Biochemist: The target is a DUF1853 domain-containing protein from Pseudomonas: MQMPLLDRTIRQLRARAFCHAAAEVSGYAHTPSAMAVPYRRLHPNMERDWAKQWRRAFGGTTIASGVREDFFSRFAVLESLFSNPLWRVMSESPVAGYWDQLADTIRVDDRPLDGASGKLTKCVFDRVDWSCFCIHLVLLRTRHRHFEIYRQWEAKNFVQALSWVSLQSPFVFIADAFIGPLQPLFCDMEVDFDLVRSTSWTALSRLQQENLRLLKLSSLAGWLSAQDQQLALLWWNLSPTQRYAELDRLYDCGDGKERLPDAMSNACYQAWRRKRQCWLDHPVALNGFNCGFPHEGLLYRAA

The starting design is a 67-residue minibinder: MKKEYKFEELTGEQQKAVRAYKKEMYKEFRAEAKEDYGDGMSEEQFQRIWAWYWKFLLNIILEEYNQ

Computed backbone of the complex, before any changes:
Amino acid sequence: MQMPLLDRTIRQLRARAFCHAAAEVSGYAHTPSAMAVPYRRLHPNMERDWAKQWRRAFGGTTIASGVREDFFSRFAVLESLFSNPLWRVMSESPVAGYWDQLADTIRVDDRPLDGASGKLTKCVFDRVDWSCFCIHLVLLRTRHRHFEIYRQWEAKNFVQALSWVSLQSPFVFIADAFIGPLQPLFCDMEVDFDLVRSTSWTALSRLQQENLRLLKLSSLAGWLSAQDQQLALLWWNLSPTQRYAELDRLYDCGDGKERLPDAMSNACYQAWRRKRQCWLDHPVALNGFNCGFPHEGLLYRAA
Amino acid sequence: MKKEYKFEELTGEQQKAVRAYKKEMYKEFRAEAKEDYGDGMSEEQFQRIWAWYWKFLLNIILEEYNQ
Repeated sequence: MQMPLLDRTIRQLRARAFCHAAAEVSGYAHTPSAMAVPYRRLHPNMERDWAKQWRRAFGGTTIASGVREDFFSRFAVLESLFSNPLWRVMSESPVAGYWDQLADTIRVDDRPLDGASGKLTKCVFDRVDWSCFCIHLVLLRTRHRHFEIYRQWEAKNFVQALSWVSLQSPFVFIADAFIGPLQPLFCDMEVDFDLVRSTSWTALSRLQQENLRLLKLSSLAGWLSAQDQQLALLWWNLSPTQRYAELDRLYDCGDGKERLPDAMSNACYQAWRRKRQCWLDHPVALNGFNCGFPHEGLLYRAA
Repeated sequence: MKKEYKFEELTGEQQKAVRAYKKEMYKEFRAEAKEDYGDGMSEEQFQRIWAWYWKFLLNIILEEYNQ
């Protein structure tokens, strides 16, 4: 069966996400010039046009297949990202029943989802890593009656899952373009908001703008490292009072003086790490793709 | 496209609903701050962060009424 081309907007997102992921796993600055220098060392017999190629790729042009394949051979996580069903799942449905067919391919502990298992429900619905995000989308979008309980749970949890994905590398570096393309796909969907009392895409868009501001301020304050990207996921779990108390503290640091807030409790971080380990122990897959946590180099890059 | 939404452009009934919501959210925010911080947050800080949170909520409400 021949799949249609991805939407242009989604292809551009994938291209940009790849660039940032490649920079992250390589330990380089996320700029075209920084990527061009080390790439020339890896490929000394090629022309000097690498800065232009990377500049176009950071702008949304898919980088050449030879370059991608070279990165895939060195960093398997980049192939998992680029070839992930996520990009297709974020596009419009290519054929009738597509979401239903994908939902039928979900596996938890090598078993298909059924309509009754509270254990399988917990294994799927509590997962929030970006590699599982397409499962959340598929379950939210399927209309098959067999998955109705799962779809109802996803409607309650989708905002959290989307927010967590948008704060993870590489999506955090393209968050300005990531949420926008999703809004037209889900404009009629009712999703629950833990932080606000209304279910609307307006509320989601504003919430993500606030989260990105918090991420930027935290980065300027100097307490966000690659490891702290996972701590940013805990930031999403802050109550409104905790969030604005952190903003208040971060504004005091905005004069250029470094101040690391004490607010992100180690207990919250350790609780998240325990949950992550539980998810790794229960393999999940979609359409033959194993949905695991991204490579540690993508999440825990060296300074 | 950037729009600046204003409370004064709402109808009287909408303004009344927003004021009632503000009072409800203020009570919840104060209860939550006490649960999270006990006596560790000064009233000055509380009022400052409440003003920021309310502005965030109000902007959402105003945008939704104008859709």

Where do they meet?

Structural biologist: Two binder helices cover target residues from Leu195 to Glu210 and from Ser239 to about Asp248, each stretch a loop leading into a helix. The first binder helix lies by Arg197 and Ser239 through Gln242, while the second runs past Asp248, Tyr244, Arg206 and Thr202. All structures and binding effects here are predicted by a model, not measured.

Biochemist: What happens on changing the binder's glutamate 63 to methionine?

Structural biologist: Computed binding goes down. Glu63 forms a salt bridge with the target's Arg206, which neutral methionine cannot replace, though it still touches Thr202. The binder also shifts, losing hydrogen bonds to the target's Ser200 and Thr202. The starting design remains the baseline, our best so far.

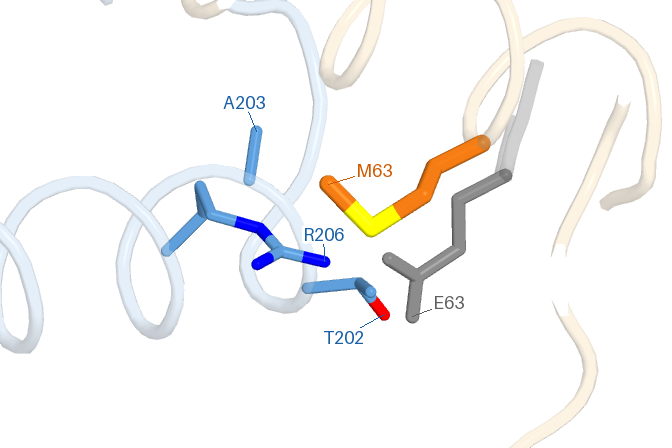
Glutamate 63 to methionine near Thr202 and Arg206, with the old side chain gray, the new one orange and target residues blue. These views use one predicted model apiece and draw its polar contacts as dashes; the text counts only contacts that most of the models share.

Biochemist: And phenylalanine 29 to aspartate, in the first helix?

Structural biologist: That candidate is far less likely to bind, by the model. The ring rests against the target's Pro240 and Thr241, and with aspartate the binder cannot be placed reliably. A small, charged group is probably a poor substitute for that broad nonpolar surface.

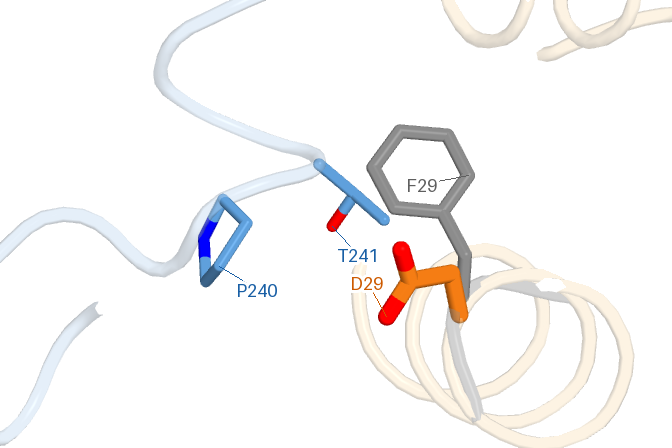
Phenylalanine 29 to aspartate, overlaid on the earlier pose beside Pro240 and Thr241.

Biochemist: What about phenylalanine 29 to glutamate, with glutamine 45 to asparagine?

Structural biologist: It underperforms badly in silico, and no dependable arrangement emerges. The ring is gone again, and shortening Gln45 could break its hydrogen bond to the target's Asp248. Their effects cannot be separated.

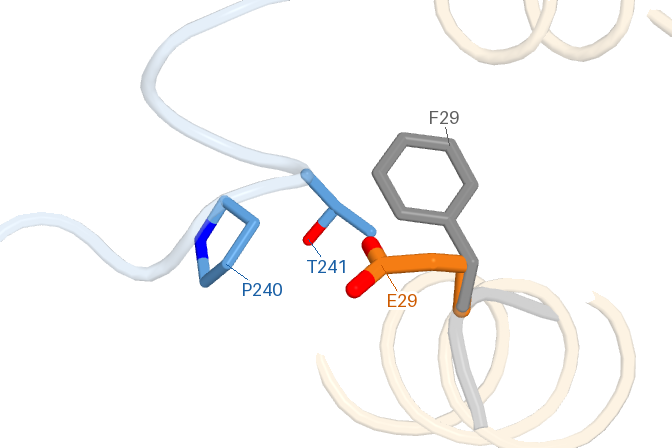
Phenylalanine 29 to glutamate, overlaid on the earlier pose near Pro240 and Thr241.

Biochemist: Suppose we pair phenylalanine 29 to leucine with phenylalanine 56 to histidine?

Structural biologist: The pair is predicted to be strongly deleterious, leaving the binder's position uncertain. Phe56, in the second helix, sits among the target's Val196, Arg206, Leu207 and Glu210. Histidine is smaller and more polar, while leucine is hydrophobic but lacks a flat ring. Either could be responsible.

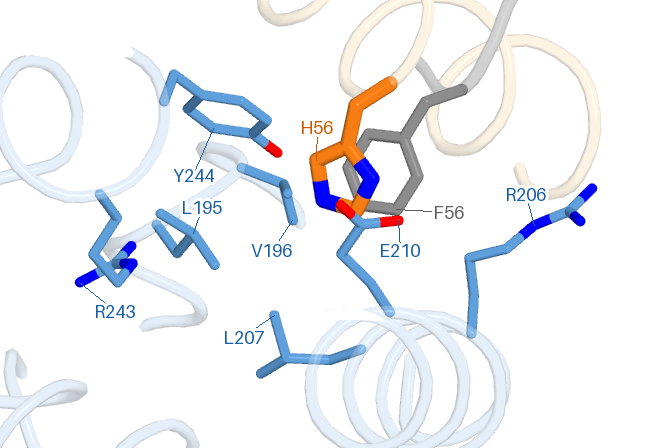
Phenylalanine 56 to histidine among target residues including Val196, Arg206, Leu207 and Glu210.

Biochemist: How about glutamate 64 to isoleucine and glutamine 67 to serine, at the binder's C-terminal end?

Structural biologist: This candidate outperforms the baseline in silico. Glu64 hydrogen-bonds to the target's Ser198 and Ser200, whereas isoleucine nestles against Leu195 and Ser200. Ser67 touches Thr202 without glutamine's hydrogen bond, and the binder's Glu63 loses contact with that threonine. Hydrophobic contact may be worth more here than hydrogen bonds that compete with water, but neither mutation is isolated. Both enter the baseline.

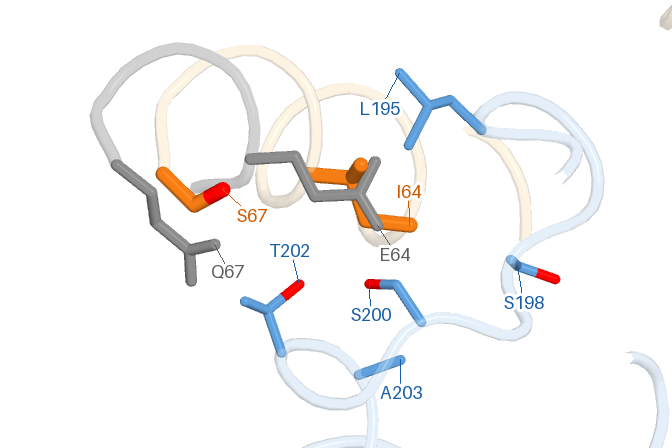
Glutamate 64 to isoleucine and glutamine 67 to serine near Leu195, Ser198, Ser200 and Thr202.

Biochemist: What do phenylalanine 29 to serine and alanine 33 to serine do together?

Structural biologist: Computed binding falls sharply. Both original residues lean on the target's Thr241. Ser29 makes a backbone hydrogen bond with it but loses Pro240, and Ser33 only grazes it. The binder's Gln45 and Ile49 also let go of Asp248. The new bond apparently cannot repay the lost packing.

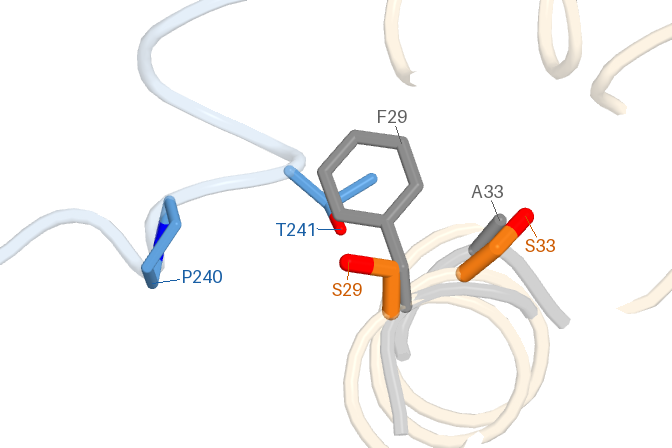
Phenylalanine 29 and alanine 33, each changed to serine, beside Pro240 and Thr241.

Biochemist: And aspartate 36 to asparagine?

Structural biologist: That is predicted to be beneficial. In the current baseline, Asp36 hydrogen-bonds to the target's Ser239 and touches Gln242. Asparagine keeps those contacts and bonds to Thr241 too, while the binder's Glu32 gains hydrogen bonds to Ser239 and the Thr241 backbone. The amide can donate as well as accept, and removing a negative charge one turn from Glu32 may help the network settle. Asn36 is carried forward.

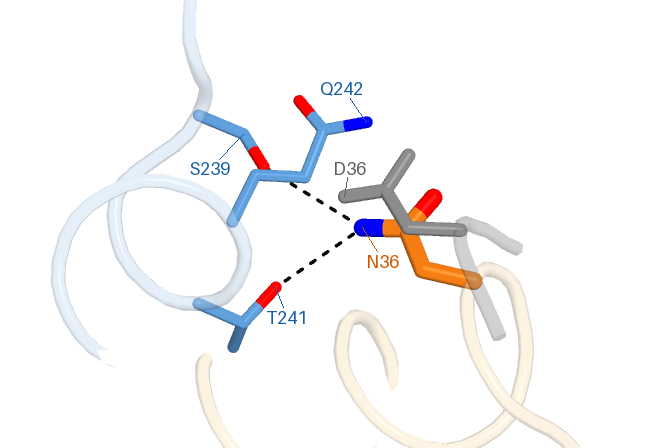
Aspartate 36 to asparagine beside Ser239, Thr241 and Gln242.

Biochemist: What about methionine 41 to asparagine, in the loop between the helices?

Structural biologist: It is inferior by the score. Met41 only brushes the target's Ala245, and asparagine makes no consistent contact. So small a difference does not really explain the drop.

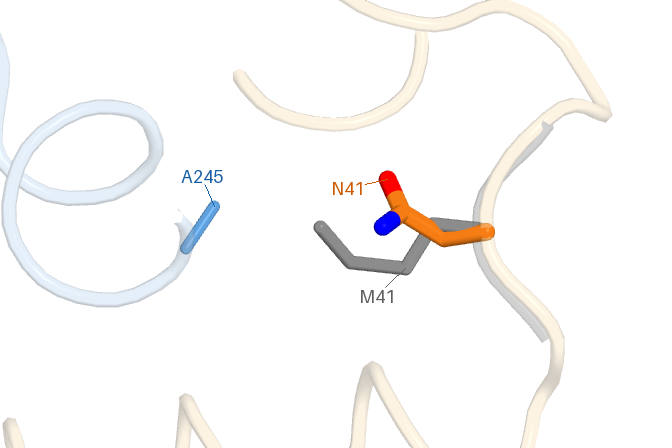
Methionine 41 to asparagine near Ala245.

Biochemist: Take phenylalanine 29 to glutamine, with serine 67 to lysine.

Structural biologist: By the model, this one is much less likely to bind, and it has no trustworthy placement. Glutamine replaces the ring covering the target's Pro240 and Thr241, and lysine adds length and charge to the residue that meets Thr202. The earlier candidates make me suspect the ring, but lysine may contribute.

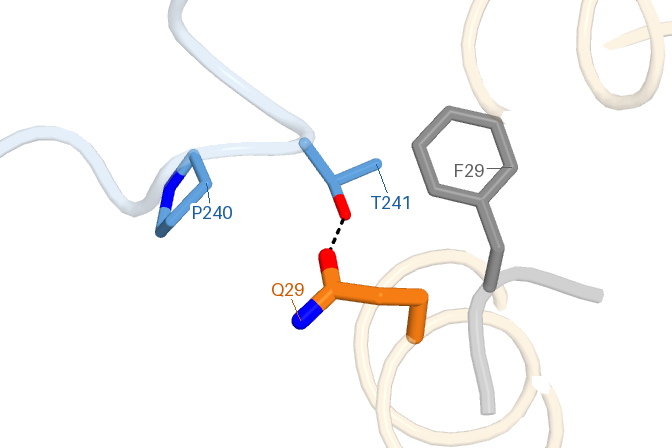
Phenylalanine 29 to glutamine beside Pro240 and Thr241.

Biochemist: And isoleucine 60 to valine, in the second helix?

Structural biologist: It is predicted to be neutral. Ile60 reaches the target's Arg206 and Leu207, while valine, one carbon smaller, reaches only Arg206. The Leu207 contact seems dispensable here. The baseline keeps isoleucine.

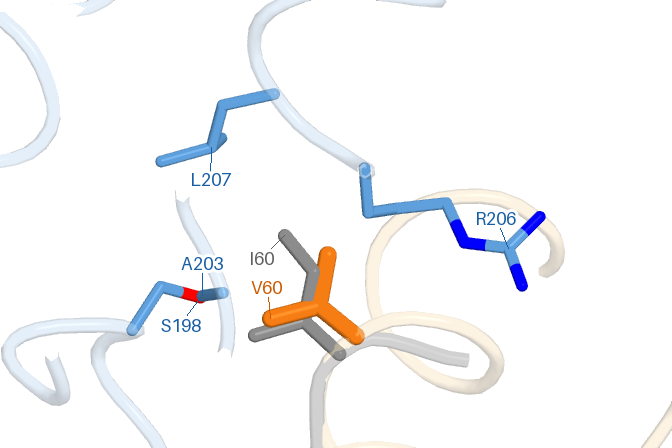
Isoleucine 60 to valine near Ala203, Arg206 and Leu207.

Biochemist: What comes of glutamate 32 to methionine plus serine 67 to threonine?

Structural biologist: The candidate is far inferior by the score. Glu32 hydrogen-bonds to the target's Ser239 and Thr241, a role methionine is poorly equipped for. The binder moves, neither new residue holds a lasting contact, and its Ala33 and Asn36 lose Thr241. Disruption of that network is a plausible cause, though threonine's share is unknown.

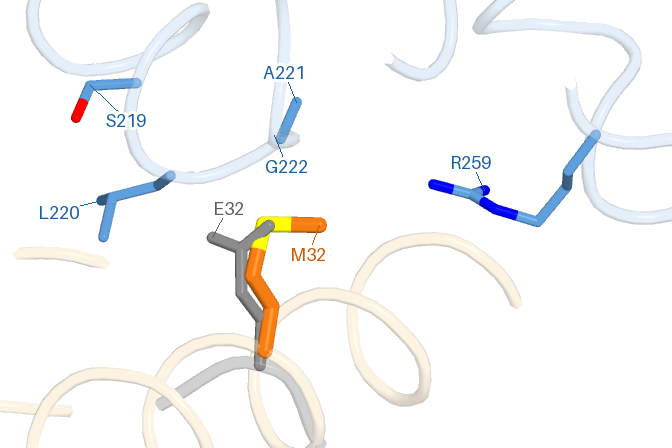
Glutamate 32 to methionine, with the old binder overlaid on the new pose and target residues Ser219 to Gly222 and Arg259 drawn.

Biochemist: How does tyrosine 37 to leucine fare?

Structural biologist: It underperforms in silico. From the first helix, Tyr37 spans the target's Thr241, Gln242 and Ala245. Leucine retains only Thr241, and the binder's Asn36 loses its hydrogen bond there. The larger ring probably both covers this surface and steadies its neighbor.

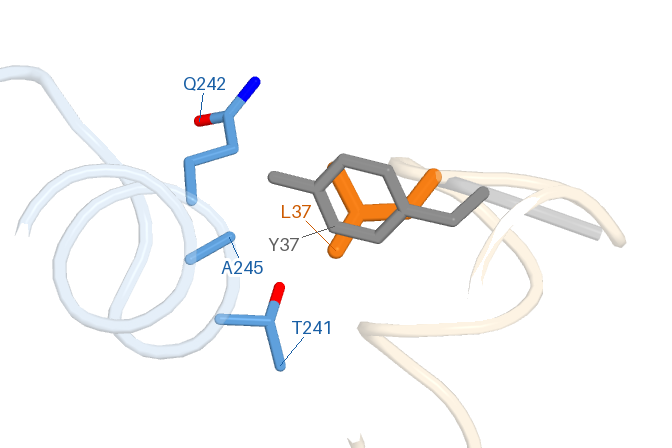
Tyrosine 37 to leucine beside Thr241, Gln242 and Ala245.

Biochemist: And tyrosine 53 to glutamate?

Structural biologist: Computed binding drops. Tyr53, in the second helix, lies against the target's Pro240 and Tyr244. Glutamate gives up Pro240 but stays against Tyr244, hydrogen-bonds to it, and forms a salt bridge with Arg197. Those gains seem not to offset losing the ring and drawing a charge away from water.

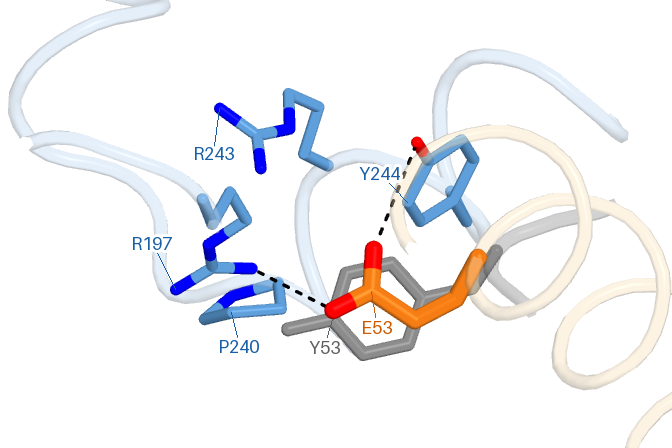
Tyrosine 53 to glutamate among Arg197, Pro240, Arg243 and Tyr244.

Biochemist: What about phenylalanine 29 to serine with isoleucine 49 to aspartate?

Structural biologist: Together they are predicted to be highly deleterious, and the model cannot settle on a complex. Ile49 fits against the target's Tyr244 and Asp248, so aspartate would put like charges close together. With Phe29 also missing, that repulsion remains only a possible contributor.

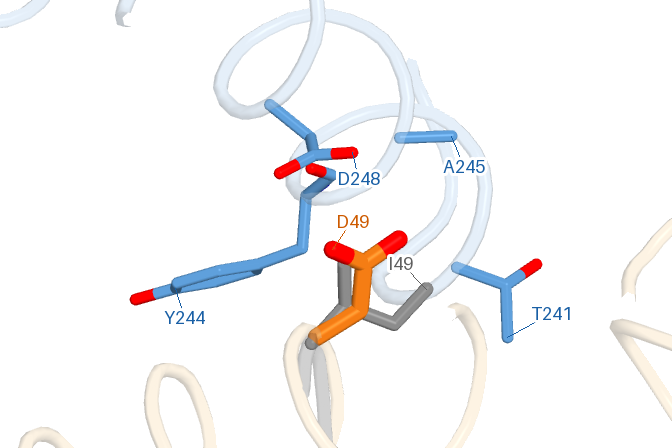
Isoleucine 49 to aspartate, overlaid on the earlier pose near Tyr244, Ala245 and Asp248.

Biochemist: And glutamate 32 to asparagine with asparagine 59 to lysine?

Structural biologist: Computed binding goes down steeply. The shorter Asn32 scarcely reaches the target's Thr241 and loses glutamate's hydrogen bonds. The binder's Asn36 trades its bond to Thr241 for one to Gln242. Meanwhile, Asn59 rests against the target's Arg206, and lysine brings a positive charge close to that arginine. Both mutations could hurt.

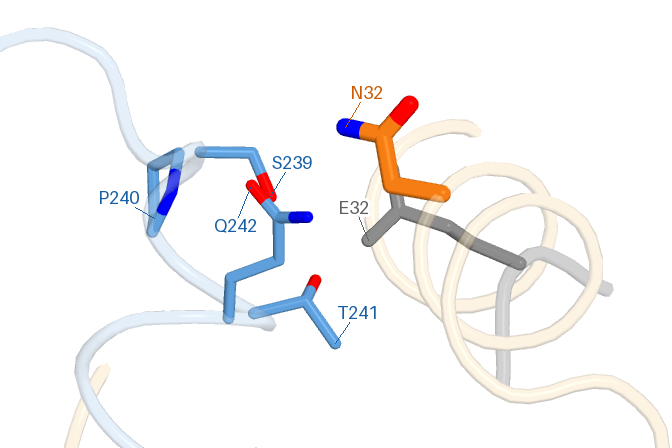
Glutamate 32 to asparagine beside Ser239, Pro240, Thr241 and Gln242.

Biochemist: Which design is best overall?

Structural biologist: The one combining aspartate 36 to asparagine, glutamate 64 to isoleucine and glutamine 67 to serine. It far outperforms the start in silico, with a confidently predicted interface. In this complex the binder's Ile61 and Tyr65 contact the target's Leu195, rather than Ile64, so my explanation for that mutation stays tentative.

Its sequence is: MKKEYKFEELTGEQQKAVRAYKKEMYKEFRAEAKENYGDGMSEEQFQRIWAWYWKFLLNIILEIYNS

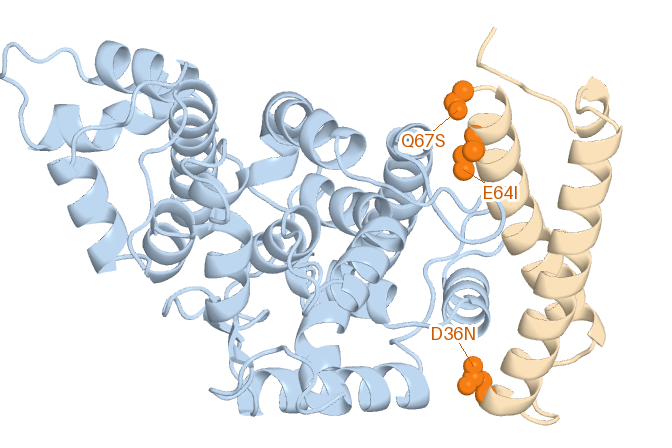
The whole final complex, with the target pale blue, the binder pale orange and side chains that differ from the start as orange spheres.

Biochemist: So what does this target want from a binder?

Structural biologist: The predictions favor aromatic rings around the target's Pro240 to Ala245, supplied by binder Phe29, Tyr37 and Tyr53. Every candidate lacking Phe29 fares far worse, though only aspartate is tried alone. Beside the rings, they favor hydrogen bonding to the target's Ser239 and Thr241, through a neutral amide at binder position 36 and probably glutamate at 32.

Along the second helix, they favor Glu63 opposite the target's Arg206, accept isoleucine or valine at 60, and prefer Ile64 and Ser67 as a pair. Hydrophobic Ile49 and Phe56 look worth keeping, as does Gln45 facing the target's Asp248, though that evidence comes from paired mutations. The predictions discourage shrinking the rings or trading them for polar groups, even when a salt bridge results, and putting asparagine at 41. More tentatively, they argue against negative charge beside the target's Asp248 and positive charge beside its Arg206.